# Side-chain substitutions in a minibinder against ribosomal protein uS4

The target is small ribosomal subunit protein uS4 from Thermoplasma acidophilum.

Target sequence: MGDPKFHHKKYSTPRHPWEKERIDEENKIVVKYGLKNKKEIWRSEALLSSIRSQARDLRARLRTNDVNAQKQLERMIKRLNRYKLLSENATLDDVLSLTVENILDRRLQTIVFRKNLAISVRQARQLITHGHISVAGRRVTVPGMLVEAKDEDTIAYEENSPVANELHPIRQALLAPAQRSAEMKEGQGEASEEGETDE

Starting binder sequence: HDPEKGLTYAQIYSFLKEVAEAAKKAHAMTEEERQEAARALSEKYGIDEEDAHDMIELMAEMKDEEVRIWLEQLKDILGDPADQ

This is the structural model for those sequences.
């Protein structure tokens, strides 16, 4: 088992005054993903830390010829692939290369913005919390819910929401070419850099 | 980094469930009561008291449905804690 996912020494400002640069980096992530605060990053970091810990254990067991380690790795990749965190052909090295931003990319809030259902991540969060977004035909009000690969194309405006009306100001704002081009460039540029998957 | 990192995934999951229960009551608690809850969890699981307190505050800001979904998805991704 690796370090506890909470990393208390990194978040205790009195004990680690040099962590100002990390705090500033976290603030940038909070703004980029429209998070309520840096504690939402910590939830994603906890998941990532646990993923990495499991992967390191499997790597060690594979080097010592543990007969069950390969099957456990395949199950791990399948679980990660279900959430589109990795491809089905991913390797152990790909698991160890995951970042917190890879996890944040799978938040419903992030996907709503990138699918152009909202002009900003902040608006995306508001649309979700106010019940205007459905996933797999069901209303979801949790911006931080991770979206499975199979559900991504089912994300839509809730049928009974005023926003489902194409004449709604939010829908009309998405059609403004200059404003939309600026938001798309920022979002697409962010997604390209963020992914670093090199589209 | 912590030199003490012996928690299993099952222990971490149990810790998070207990934090969620404390968070449900956090709105009715004084700050002293929240600190005592954090200390109790810290002693039980060996987690830094400030981290336990921060986690109670985090989950107190979440709706019950949001906490439930987060714990379910953590299990979906990491596997059943009973298998650990």
């Amino acid at each position: 088992m690796g370090d506890p996912k909470f990393h208390h020494k990194k978040y205790s400002t009195p004990r680690h005054p040099w962590e100002k640069e990390r705090i500033d980096e976290e603030n940038k992530i909070v703004v980029k993903y429209g998070l309520k605060n840096k504690k939402e990053i910590w939830r994603s970091e906890a998941l990532l830390s646990s993923i990495r810990s499991q992967a390191r254990d499997l790597r060690a067991r594979l080097r010592t010829n543990d007969v069950n380690a390969q099957k456990q790795l395949e199950r791990m990749i399948k679980r990660l692939n279900r959430y589109k965190l990795l491809s089905e052909n991913a390797t152990l090295d790909d698991v160890l290369s995951l970042t917190v931003e890879n996890i944040l990319d799978r938040r419903l809030q992030t996907i709503v913005f990138r699918k152009n259902l909202a002009i900003s991540v902040r608006q995306a969060r508001q649309l979700i919390t106010h019940g205007h977004i459905s996933v797999a035909g069901r209303r979801v009000t949790v911006p931080g819910m991770l979206v499975e690969a199979k559900d991504e194309d089912t994300i839509a405006y809730e049928e009974n929401s005023p926003v489902a009306n194409e004449l709604h100001p939010i829908r009309q704002a998405l059609l403004a070419p200059a404003q939309r081009s600026a938001e798309m460039k920022e979002g697409q540029g962010e997604a390209s850099e963020e992914g670093e998957t090199d589209e | 980094h912590d030199p003490e990192k012996g928690l299993t995934y099952a222990q971490i999951y149990s810790f998070l469930k207990e934090v969620a229960e404390a968070a449900k009551k956090a709105h009715a608690m004084t700050e002293e009561e929240r600190q005592e809850a954090a200390r109790a969890l810290s002693e039980k699981y060996g987690i830094d008291e400030e981290d336990a307190h921060d986690m109670i505050e985090l989950m107190a800001e979440m709706k019950d449905e949001e906490v439930r979904i987060w714990l379910e998805q953590l299990k979906d991704i990491l596997g059943d804690p009973a298998d650990q």

All structures and outcomes described here are computational predictions, untested by experiment.

1. The first variant combines L58V and E66D, and ranks about level with the starting design, which remains the baseline. In binder helix 3, L58 lies against target K39 and R43, whereas the smaller valine meets K39 and W42 in a shifted pose. In helix 4, D66 keeps the glutamate's salt bridge to target R43 and its contact with V142, and no longer sits near the like charge of E40. The shorter acid appears adequate, although the pair offers no net gain.

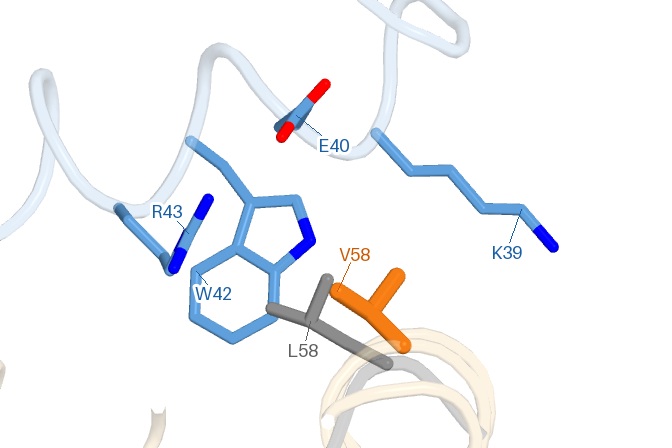
L58V beside target K39, E40, W42 and R43, with the old side chain in gray, the new one in orange and target residues in blue. Here and below, any dashes link polar atoms that lie close in one sampled model; the description keeps to bonds found in a majority of the models.

2. E50P with D76E leaves the prediction essentially unchanged, and neither is retained. Binder position 50, in helix 3, has no stable contact with the target as either residue. In helix 4, E76 preserves the hydrogen bond to target Y83 and stays near the negative charge of E148, but the backbone hydrogen bond to R82 is lost. As the binder moves, its D51 gains a salt bridge to target R15 while its E57 loses one to K39, changes that may offset each other.

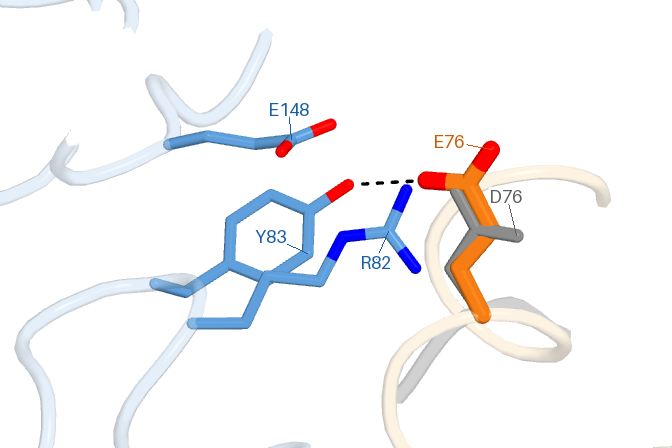
D76E with target R82, Y83 and E148.

3. L58D, made alone, is predicted to strengthen binding and becomes the baseline. Leucine offers only nonpolar contact to target K39 and R43, both positively charged. Aspartate stays against K39, forms a salt bridge with R43, and both touches and hydrogen-bonds to W42. The pose also adjusts, bringing binder L16 and M59 onto target W42 in place of binder D54, and giving L7 a backbone hydrogen bond to target S53. The likely lesson is that this site prefers a side chain able to engage its polar groups.

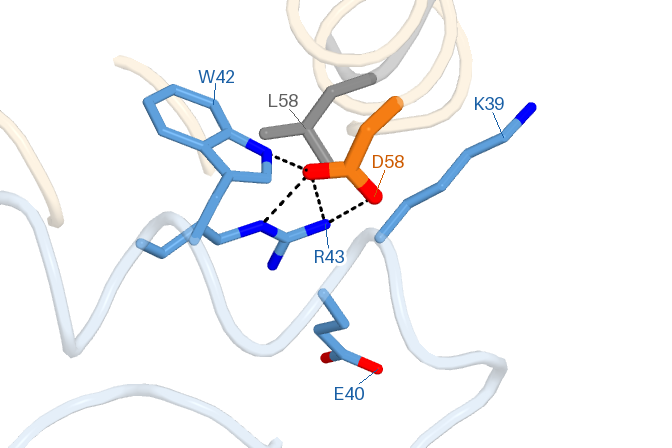
L58D among target K39, E40, W42 and R43.

4. The variant carrying L7N and F15Y ranks worse than the baseline and is set aside. In the binder's N-terminal loop, N7 lacks the backbone hydrogen bond that L7 makes to target S53. Position 15, in helix 1, has no lasting target contact before or after. The pose shifts, and binder L16 and M55 leave target W42. Reduced nonpolar cover of that tryptophan may contribute, but the effect cannot be assigned to either mutation.

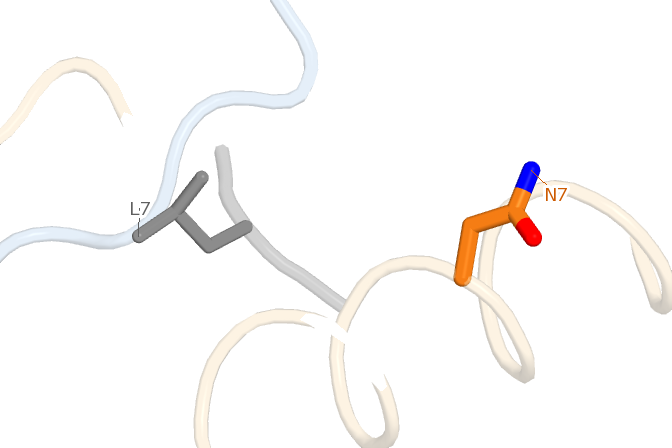
L7N, with the old binder superposed on the new pose and no target residue near enough to draw.

5. D48P makes no appreciable difference to the ranking, so the baseline stands. This binder loop residue only grazes target P14 and R15, and proline makes no persistent contact in its place. Although the pose moves, exchanging a charge for a rigid ring seems to cost little at so marginal a contact.

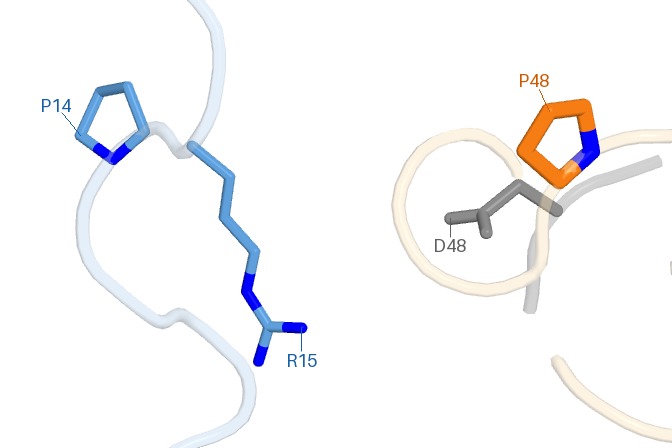
D48P near target P14 and R15.

6. Together, L16F and E66F are expected to hurt, and they are not carried forward. In helix 1, the larger F16 lies against target R43 and A46 instead of W42. F66 still touches target V142 but cannot form the glutamate's salt bridge to R43. In the altered pose, binder E57 also loses its salt bridge to target K39, and D58 its hydrogen bond to W42. Disruption of this polar network is a plausible cause, though either phenylalanine could be responsible.

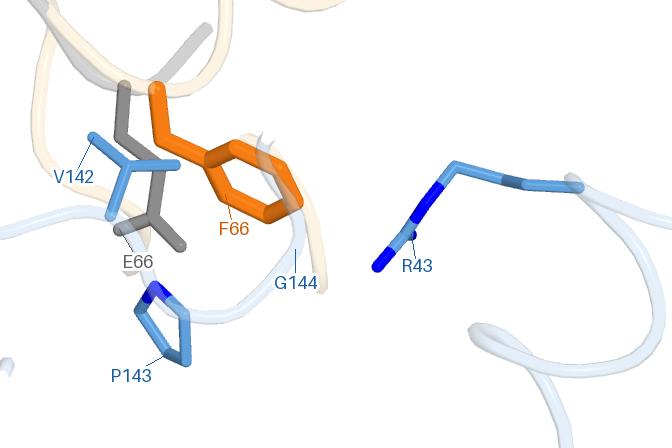
E66F with target R43, V142, P143 and G144.

7. Pairing D2Q with D76E yields a variant on a par with the baseline, which is kept. Binder position 2, in the N-terminal loop, does not engage the target consistently in either form. E76 gives up the aspartate's salt bridge to target R82, while still hydrogen-bonding to Y83 and lying near E148. As in variant 2, the longer acid is tolerated, which suggests that the link to R82 is dispensable.

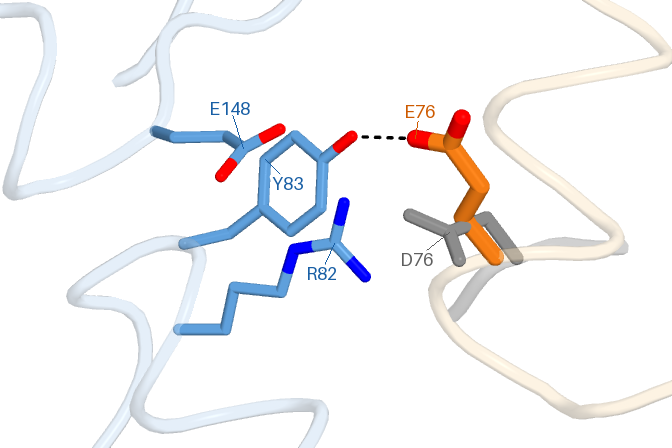
D76E alongside target R82, Y83 and E148.

8. Q73M is expected neither to help nor to hurt, and glutamine is retained. From helix 4, Q73 rests against target L146 and hydrogen-bonds to its backbone. Methionine preserves the contact without the bond, and the shifted pose also separates binder I69 from target M145. The hydrogen bond apparently adds little, or else the nonpolar side chain compensates for it.

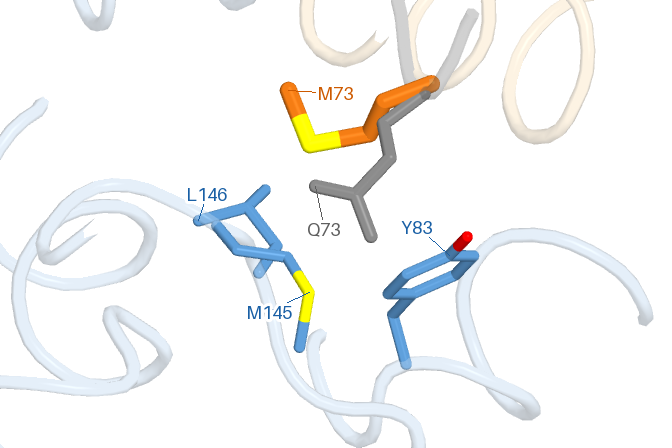
Q73M beside target Y83, M145 and L146.

9. With L74M and L78N, the design comes out ahead in the prediction, and both mutations enter the baseline. Both lie in helix 4. L74 scarcely reaches target L47, whereas the longer, flexible methionine settles against it. L78 makes nonpolar contact with target L47, S50, I51 and Q54. Asparagine keeps the S50 contact and the existing backbone hydrogen bonds, and adds hydrogen bonds to Q54 and the backbone of I51. Binder I77 also reaches target I51 as the pose shifts. Closer packing, new polar bonds or both could explain the gain.

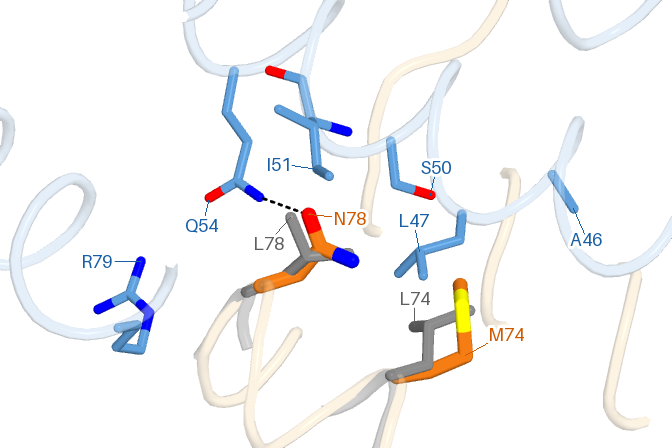
L78N and L74M with target A46, L47, S50, I51, Q54 and R79.

10. D58Y and E61Q, both in helix 3, leave predicted binding about where it was and are not adopted. Tyrosine loses the aspartate's interactions with target W42, but lies against K39 and R43 and replaces the R43 salt bridge with a hydrogen bond. Q61 loses the salt bridge to target K36. Read alongside the leucine and valine results, this suggests that binder position 58 benefits from a polar interaction with target R43, which need not involve a negative charge.

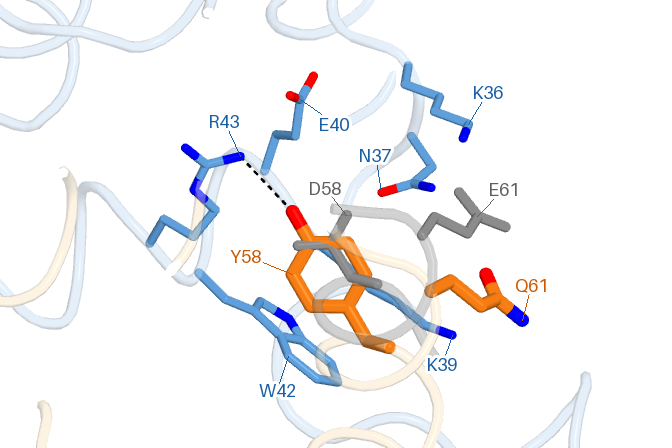
D58Y and E61Q with target K36, N37, K39, E40, W42 and R43.

11. The helix 1 mutations Y9F and F15I rank far worse, and the baseline is unchanged. F9 touches target S50 and Q54 just as tyrosine does, and binder position 15 has no regular partner on the target as either residue. Elsewhere, binder L16 loses contact with target A46, and N78 gains a hydrogen bond to target S50. These modest changes do not explain so large a drop. The tyrosine hydroxyl or a structural role for F15 might matter, but neither is tested alone.

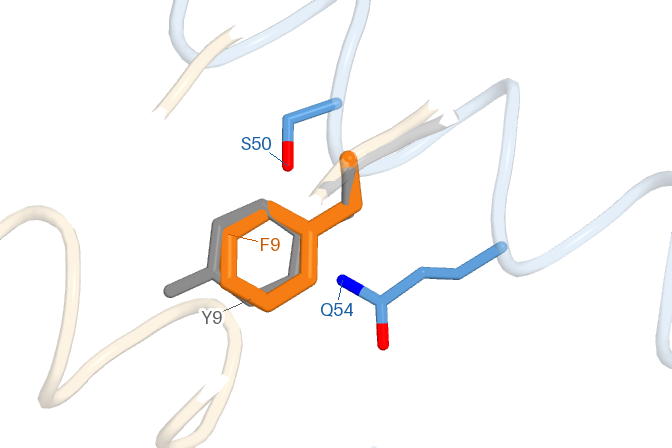
Y9F next to target S50 and Q54.

12. M55E combined with D76S is predicted to weaken binding greatly, and the variant is discarded. In helix 3, M55 rests on target W42, while glutamate finds no stable contact. S76 hydrogen-bonds to target R82 and Y83 but loses the R82 salt bridge. The binder also shifts, drawing its L7 and Y9 away from their target partners. Since the R82 bridge is lost without penalty in variant 7, placing a charge where methionine met the tryptophan is the likelier cause, though the serine may contribute.

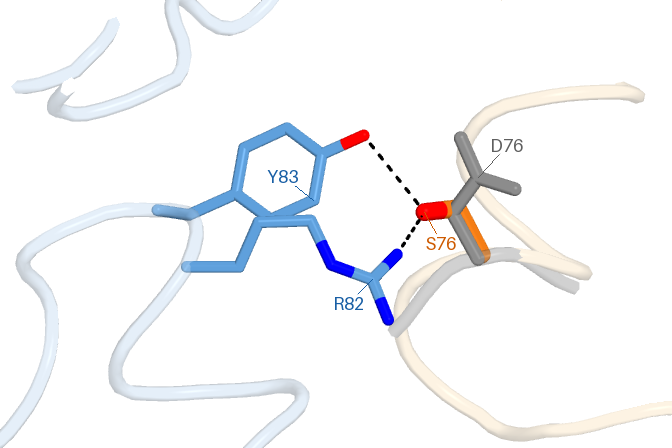
D76S with target R82 and Y83.

13. A variant bearing I12V and E66H comes out behind in the prediction and is dropped. In helix 1, I12 sits against target S49 and S50, whereas the shorter valine only brushes A46 and S50. H66 retains contact with target V142 but forms no salt bridge to R43, and binder E57 again loses its bridge to target K39. The parallel with variant 6, together with the tolerance of aspartate, points to a preference for an acid at position 66, although each of these variants carries a second mutation.

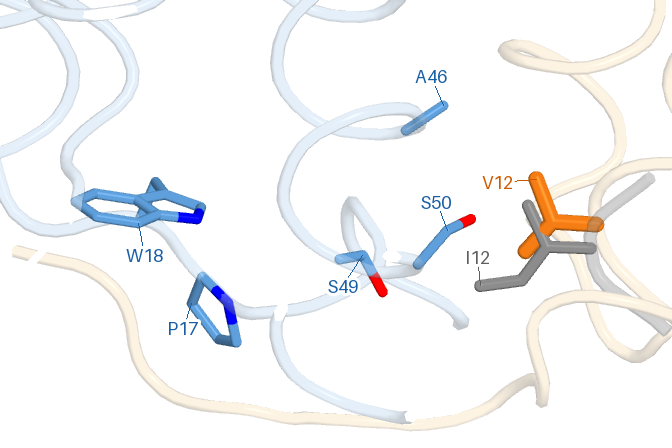
I12V with target P17, W18, A46, S49 and S50.

14. E4F and W70F are together expected to help, and both join the baseline. In the N-terminal loop, E4 has no sustained target contact, but phenylalanine lies across target W42, E45, A46 and S49. Its neighbors engage as well: binder H1 meets target R22, D2 hydrogen-bonds to S49, and P3 touches E45. In helix 4, F70 keeps the tryptophan's contacts with target W42 and R43. An aromatic anchor for the loop is a reasonable interpretation, but a contribution from the smaller ring at position 70 cannot be excluded.

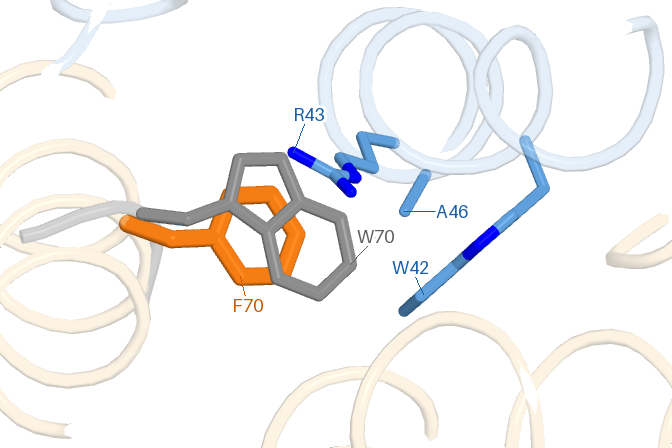
W70F beside target W42, R43 and A46.

15. L7F ranks alongside the baseline, so leucine stays. Both residues make the same backbone hydrogen bond from the binder loop to target S53. A main-chain bond does not directly involve the side chain, and the ring adds no target contact, which probably accounts for the unchanged result.

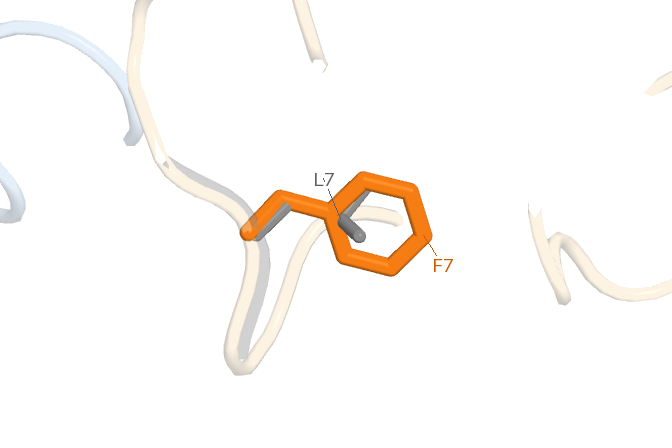
L7F, with no target residue close enough to be shown.

16. A37V with the reversion N78L has no clear effect on predicted binding, and neither is kept. Binder position 37, in helix 2, makes no stable target contact as alanine or valine. L78 trades the asparagine's side-chain hydrogen bonds for nonpolar contact with target L47, I51 and Q54, while binder I77 loses its links to target I51 and R79. The site seems to accept either chemistry. This hints that L74M matters to the gain in variant 9, although it does not isolate that mutation.

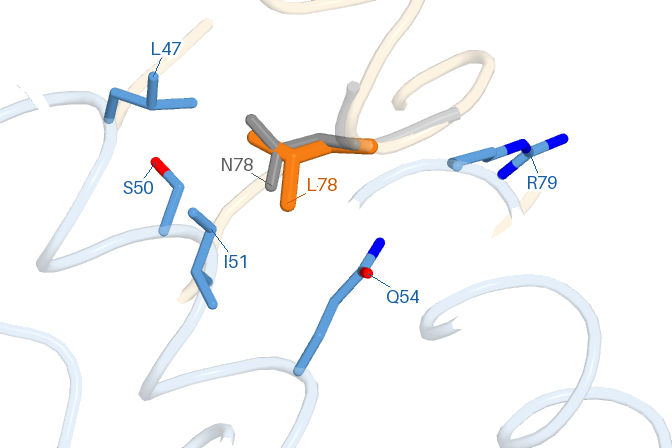
N78L among target L47, S50, I51, Q54 and R79.

The best design overall is variant 14, which carries E4F, L58D, W70F, L74M and L78N. It ranks far better than the starting design, and its interface is predicted with confidence.

Final binder sequence: HDPFKGLTYAQIYSFLKEVAEAAKKAHAMTEEERQEAARALSEKYGIDEEDAHDMIEDMAEMKDEEVRIFLEQMKDINGDPADQ

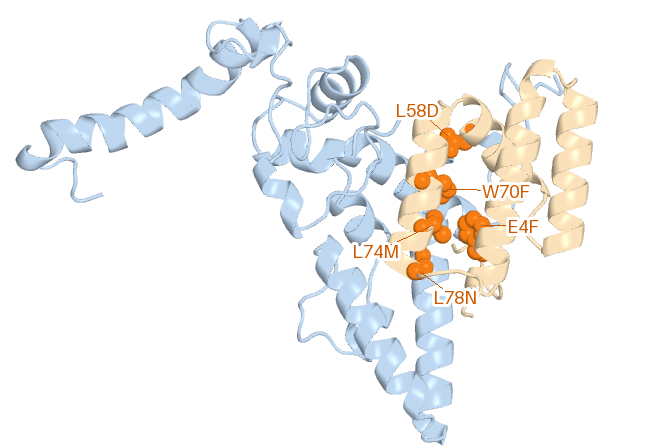
The final complex, with the target in pale blue, the binder in pale orange and side chains that differ from the start as orange spheres.

The predictions favor a binder that surrounds target W42 with nonpolar side chains and offers polar partners to the neighboring K39 and R43. Binder F4, L16, M55, M59 and F70 supply the nonpolar surface, while E57, D58 and E66 meet the positive charges. Aspartate in place of leucine at position 58 is the only gain traced to a single mutation. A hydrogen-bonding tyrosine also appears acceptable there, and position 66 seems to suit either acid.

Farther along the target, L47 and I51 are met by hydrophobic binder residues M74 and I77, with asparagine or leucine at position 78. Binder Y9 and I12 cover the region of target S49, S50 and Q54, and either acid at position 76 can hydrogen-bond to target Y83. Binder positions 48 and 73 tolerate the substitutions tried, and position 7 accepts leucine or phenylalanine.

The unfavorable changes all come in pairs, so the cautions are provisional. The predictions argue most strongly against a charge at binder position 55 combined with serine at 76, and against replacing Y9 and F15 together. They also disfavor removing the acid at 66 while enlarging L16 or shortening I12, and combining asparagine at 7 with tyrosine at 15.